Substitutions in a minibinder against a bacterial BON domain protein

The starting design was a helical minibinder of 68 residues that rested its first and third helices against a bacterial BON domain-containing protein. Every structure and outcome described here was computed, and none rests on a binding measurement.

Target sequence: MDQKENQTDLKITQQIRQSVMADGSLSFTAKNVKIITAGGKVTLRGPVKTDAERSAIEAAARKVAGVSQVDNQIEVKK

Starting design: DSEKDAEIILDLLSAANYFQDEKEHSGSEIAKVLLSEYINELSKLAKEGGFDDDEKEEILEIIRSFRQ

Predicted complex (target, then binder):
Amino acid sequence: MDQKENQTDLKITQQIRQSVMADGSLSFTAKNVKIITAGGKVTLRGPVKTDAERSAIEAAARKVAGVSQVDNQIEVKK
Amino acid sequence: DSEKDAEIILDLLSAANYFQDEKEHSGSEIAKVLLSEYINELSKLAKEGGFDDDEKEEILEIIRSFRQ
């Protein structure tokens, strides 16, 4: 993948990260979500504590311009 | 004061994830070095901060996720 596509995907990842970090209802665990963006498809991985956190992170990803798909692989633990 | 420590953890976590994201996208050696430094600061605060045992373990598990 060339550098231009990486920069666009990186911008999407960063915008999702900003939204997640700004959400005061999310635990430290949820704020550590792994966000992988390739060609507008966002994959979310890692543990969270509740279904509400899993859903909130997916919603944050879907709101970012340029996101065409969200593959939510987050696992609820605890 | 644990409220300030929590804010510092959030800042460090934001920075660590930012540089991990950059490292993954570009392979930047500078991002790799900065990520390592932010992980070290997270580890220090997890041990020295005003966190209870459950919070410490949560932060330590996060640190382990960066080292895999």

On the binder's first helix, Ile9, Leu10 and Leu13 covered a patch formed by the target's Met21, Phe28, Lys31 and Asn32, while Asn17, Gln20, Asp21 and His25 made a row of more polar contacts. The third helix met the target around Phe28, Thr29 and Asn32. Each mutant was built on, and compared with, the best design so far, called the reference. Substitutions always refer to the binder.

The first mutant was Ala6Leu + Glu22Leu. Ala6 only grazed the target's Phe28, and Glu22 the target's Leu10. It ranked about level with the reference and was not kept. Leu6 packed on Phe28, but binder Ile59 lost touch with that ring, so one contact may simply have replaced another. Leu22 stayed at the margin.

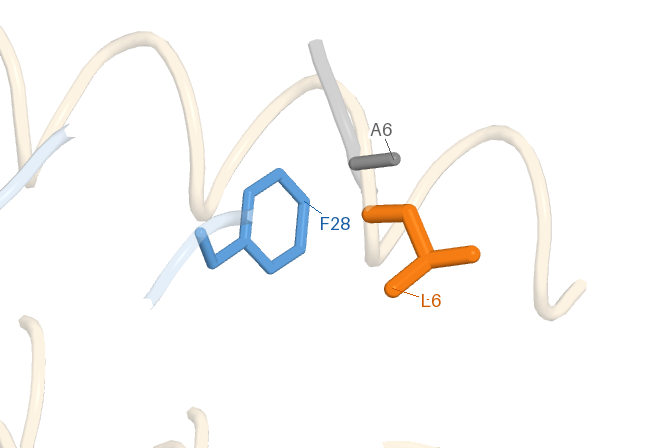
Ala6Leu beside target Phe28, with the old side chain gray, the new one orange and target residues blue. Only one of the repeated predictions is pictured each time, with dashes for its possible hydrogen bonds; a bond that most other predictions lack is treated as absent in the text.

In Asp21Asn + Ile62Met, the original aspartate packed on the target's Thr13 and formed a salt bridge with its Arg17, while the isoleucine lay against target Phe28, Thr29 and Asn32. The pair ranked far worse and could not be placed reliably on the target. A charge and a branched side chain had gone together, and either might have mattered.

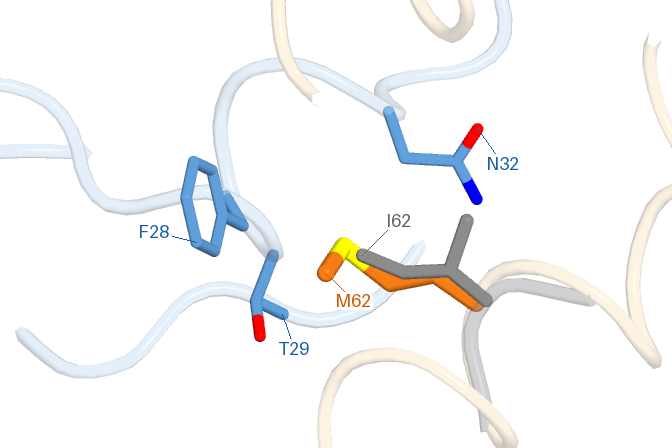
Ile62Met laid onto the earlier design's pose, with target Phe28, Thr29 and Asn32.

Glu58Pro replaced a residue that packed on the target's Phe28 and Thr29, hydrogen-bonded to both backbones and to the threonine side chain, and paired with target Lys49. Predicted binding was weaker. Pro58 made no lasting contact. Proline can neither supply those polar interactions nor sit easily within a helix, and both probably counted against it.

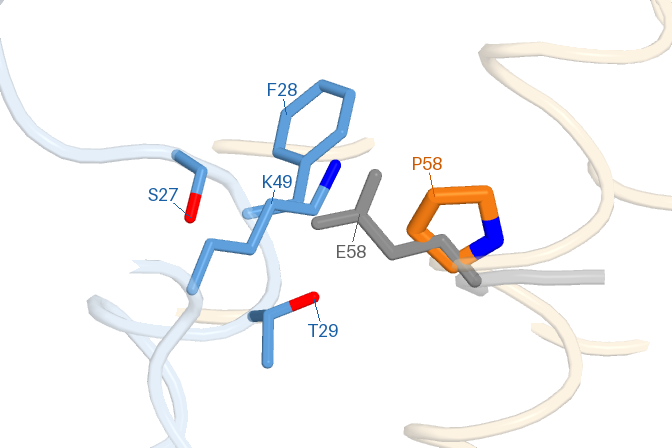
Glu58Pro with target Ser27, Phe28, Thr29 and Lys49.

Next came Leu10Phe + Asn17Gln. The leucine rested on the target's Phe28 and Lys31, and the asparagine hydrogen-bonded to its Arg17 and Asn32. This mutant ranked worse, with an uncertain binding position. Both new side chains were larger, suggesting crowding or misplaced hydrogen bonds, but their effects could not be separated.

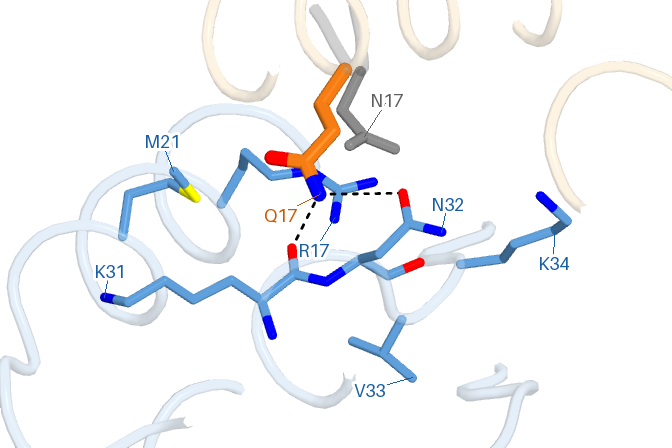
Asn17Gln among target Arg17, Met21, Lys31, Asn32, Val33 and Lys34.

Asp21Asn was then tried alone, again changing the partner of the target's Thr13 and Arg17. It was predicted to bind far more weakly, and no dependable complex emerged. Asparagine is nearly the same size as aspartate but neutral, so the lost salt bridge was the likely cause. This substitution could by itself account for the result of the earlier pair.

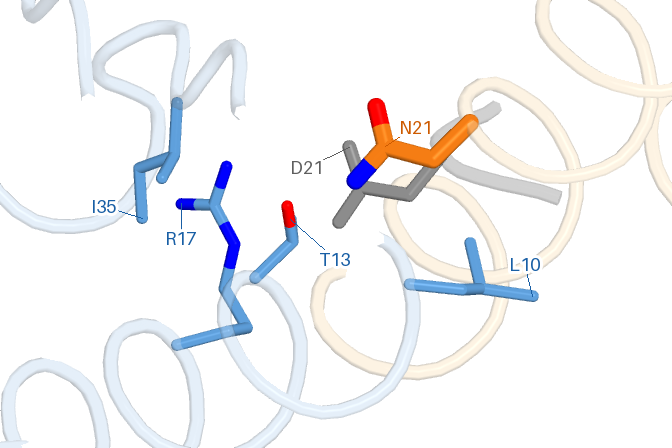
Asp21Asn with target Leu10, Thr13, Arg17 and Ile35.

Gln20Arg + Asp21Glu altered the same salt-bridging residue along with its neighbor, which hydrogen-bonded to the target's Lys34. The mutant ranked better and became the reference. Glu21 kept the salt bridge and the Thr13 contact, and also packed along target Arg17. Arg20 hydrogen-bonded to the backbone of target Asn32, although it brought a positive charge close to Arg17. The longer reach of either side chain may have helped.

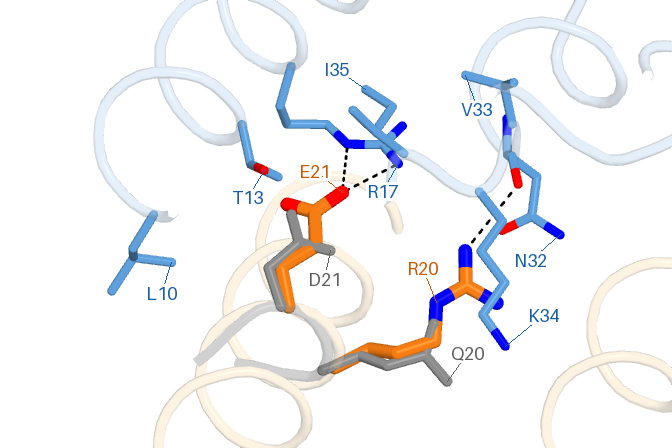
Gln20Arg + Asp21Glu with target residues including Thr13, Arg17, Asn32 and Lys34.

Ala6Ser + Leu13Val changed the alanine at the edge of target Phe28 and a leucine that spanned target Met21, Lys31 and Asn32. It ranked worse. Ser6 remained peripheral, Val13 no longer reached Lys31, and binder Arg20 lost its backbone hydrogen bond. The shorter valine plausibly underfilled the patch, though it was not tested alone.

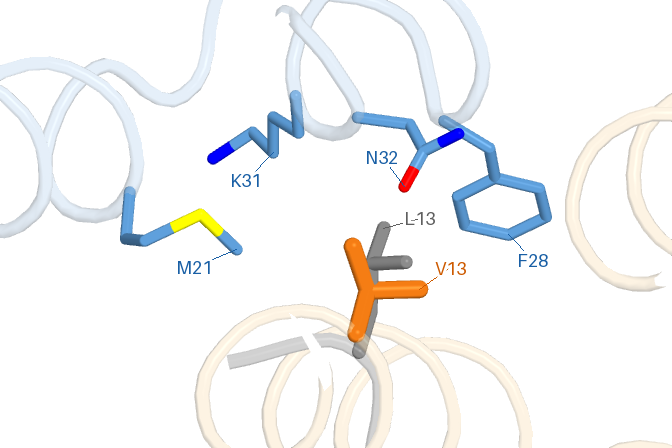
Leu13Val with target Met21, Phe28, Lys31 and Asn32.

Ile62Ser replaced the side chain lying across the target's Phe28, Thr29 and Asn32, and the prediction was for weaker binding. Ser62 still touched Phe28 and Asn32, and its backbone hydrogen-bonded to the latter, but the Thr29 contact disappeared. The new bond apparently did not repay the lost nonpolar bulk.

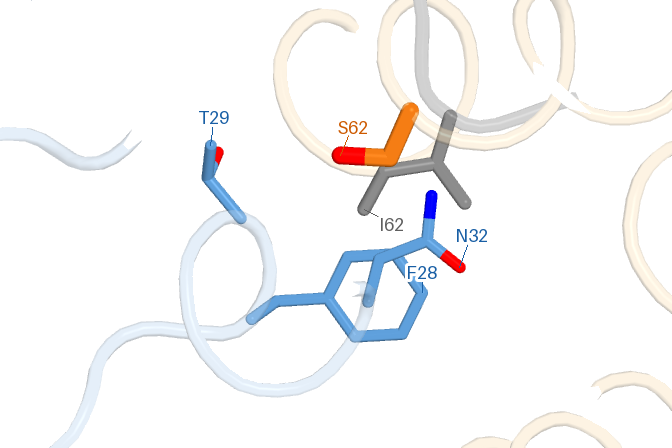
Ile62Ser with target Phe28, Thr29 and Asn32.

Leu10Trp returned to the leucine seated on the target's Phe28 and Lys31. It ranked far worse, leaving no trustworthy binding arrangement. Together with the earlier phenylalanine mutant, this suggested too little room for an aromatic ring.

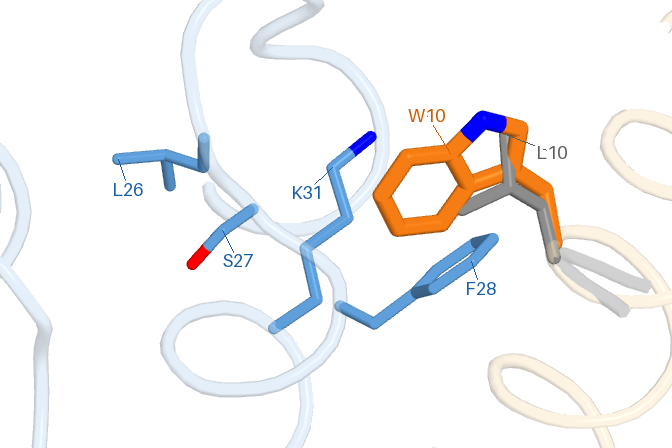
Leu10Trp with target Leu26, Ser27, Phe28 and Lys31.

Glu58Arg + Ile59Ala changed the glutamate that engaged the target's Thr29 and Lys49, and an isoleucine touching its Phe28. Binding was predicted to be much weaker, and the binder found no well-defined position. An arginine facing Lys49 would turn attraction into repulsion, although the smaller alanine may have contributed.

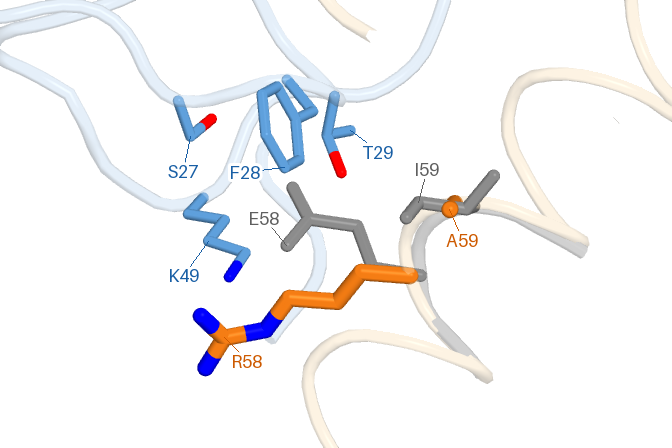
Glu58Arg + Ile59Ala laid onto the earlier design's pose, with target Ser27, Phe28, Thr29 and Lys49.

Ile9Leu exchanged a residue packed on the target's Phe28 for its isomer. This ranked better and was carried forward. Leu9 touched the same ring while binder Ile59 lost its contact, so the contacts did not explain the gain. Leucine's greater preference for helices was one possibility.

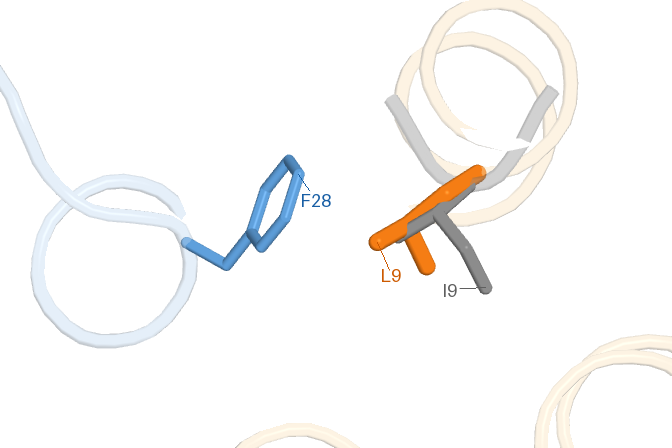
Ile9Leu beside target Phe28.

Ala6Phe + Glu58Gly replaced the alanine skirting target Phe28 and the glutamate bonded to target Phe28, Thr29 and Lys49. The mutant ranked worse. Phe6 packed on Phe28, but Gly58 offered no stable contact, and binder Ile62 slipped off Thr29. Losing the glutamate's network probably outweighed any benefit from the ring.

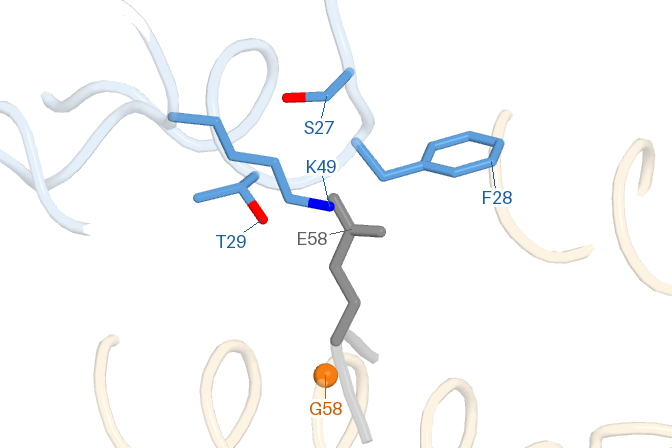
Glu58Gly with target Ser27, Phe28, Thr29 and Lys49.

In Leu9Phe + Glu21Ile, the outgoing leucine touched the target's Phe28, and the glutamate packed on its Thr13 and paired with its Arg17. The result ranked far worse and lacked a credible docked structure. That fitted a need for negative charge at position 21, and left the effect of Phe9 unknown.

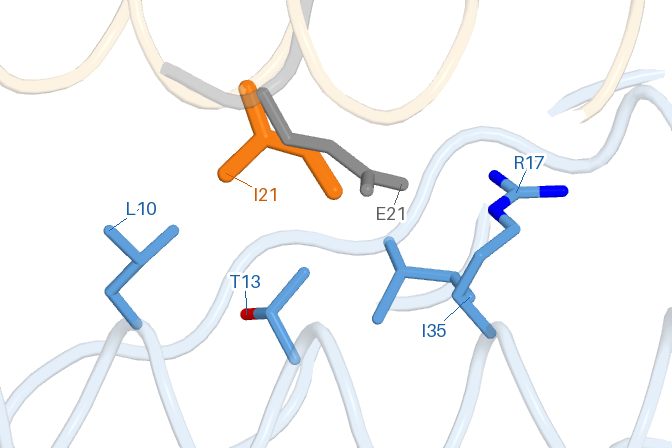
Glu21Ile laid onto the earlier design's pose, with target Leu10, Thr13, Arg17 and Ile35.

His25Leu changed a residue resting on the target's Asp9 and Leu10. It was predicted to bind much more weakly, with no reliable placement. Histidine's flat, polar ring probably suited the neighborhood of an aspartate better than a purely nonpolar side chain did.

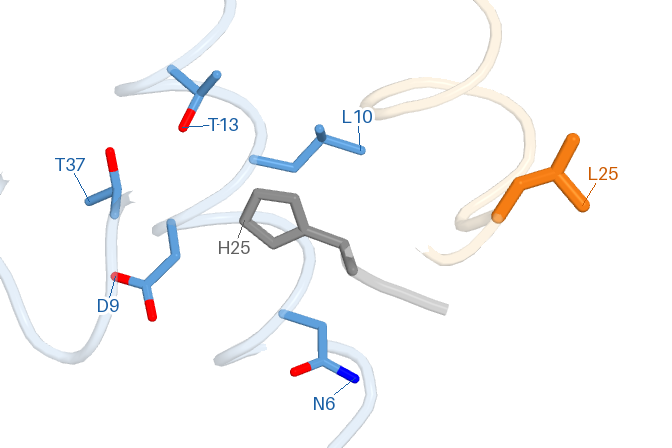
His25Leu laid onto the earlier design's pose, with target Asn6, Asp9, Leu10, Thr13 and Thr37.

Ala6Lys + Ile59Leu involved the alanine bordering target Phe28 and an isoleucine that by then had no persistent target contact. The mutant was predicted to bind more tightly and became the reference. Lys6 packed on Phe28, presumably through its hydrocarbon stem, while Leu59 stayed clear of the target. Leucine and phenylalanine at position 6 had also reached the ring without their mutants improving, so that contact alone was an incomplete explanation. Leu59 may have helped the helix.

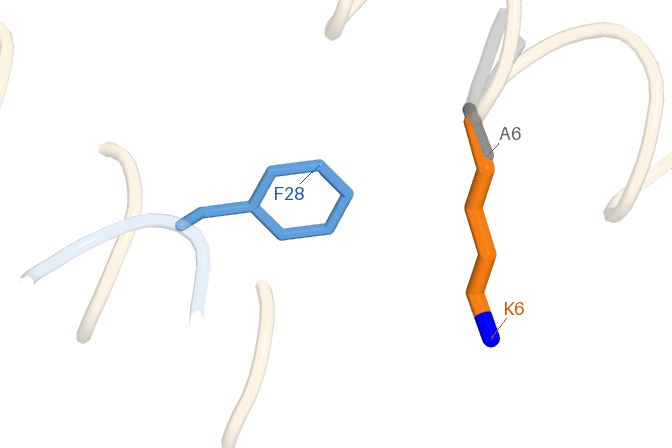
Ala6Lys beside target Phe28.

Ser26Asn + Glu55Asp changed two residues that made no regular contact with the target. It ranked worse. Asn26 remained out of contact, while Asp55 and binder Glu58 and Leu59 all gained packing on target Phe28. These added contacts did not account for the decline, which might have reflected the modest helix preference of both new residues.

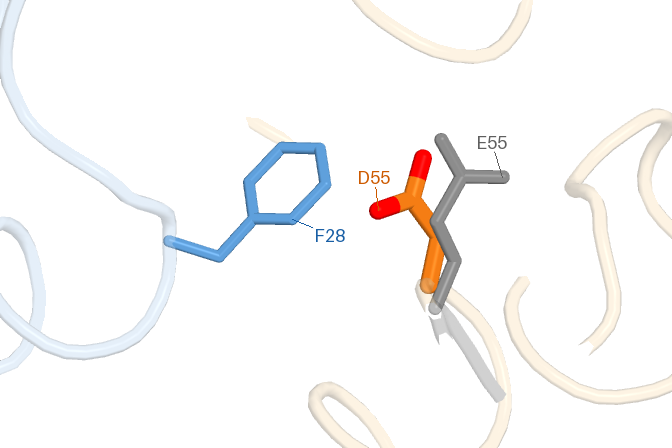
Glu55Asp beside target Phe28.

Glu58Asp + Ile62Met altered the two residues holding the target's Thr29, of which the glutamate also paired with target Lys49. This mutant ranked far worse. Asp58 kept the salt bridge but lost the hydrogen bonds, and Met62 touched only target Phe28 and Asn32. With both residues off Thr29, preserving the charge was apparently not enough.

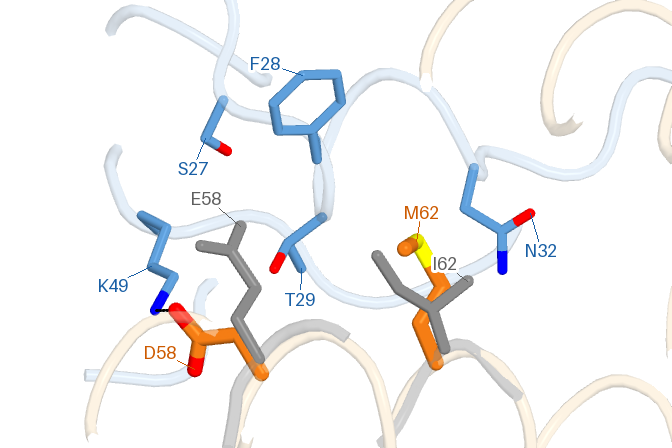
Glu58Asp + Ile62Met with target Ser27, Phe28, Thr29, Asn32 and Lys49.

The best design overall carried Ala6Lys + Ile9Leu + Gln20Arg + Asp21Glu + Ile59Leu. It ranked far better than the starting design, and its interface was modelled with confidence.

Final design: DSEKDKEILLDLLSAANYFREEKEHSGSEIAKVLLSEYINELSKLAKEGGFDDDEKEELLEIIRSFRQ

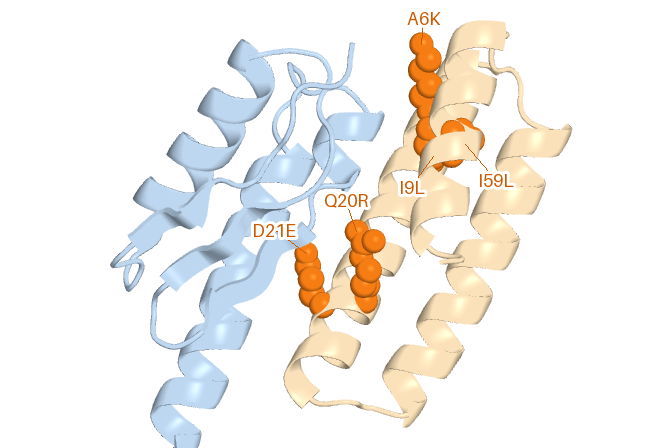
The final complex, with the target pale blue, the binder pale orange and the side chains that differ from the start as orange spheres.

The predictions favored a binder with an acid at each of two sites. Position 21 called for a negative charge facing the target's Arg17, with glutamate in the best design. Position 58 called for glutamate, long enough to hydrogen-bond to target Thr29 while pairing with target Lys49. Between them, the predictions favored medium-sized aliphatic side chains, namely leucines at 9, 10 and 13 and isoleucine at 62, over the target's Phe28 and its neighbors. They also favored keeping His25 by the target's Asp9 and Leu10. Binder Asn17, Arg20 and Ser65 hydrogen-bonded to target Asn32, and Lys6 lay on Phe28, though none of these four was tested alone.

The changes to avoid, by the same predictions, were removing or reversing either negative charge, placing an aromatic ring at 10, putting leucine at 25, and shrinking 62 or probably 13 and 58. Added contacts around the target's Phe28 did not by themselves make a design rank better.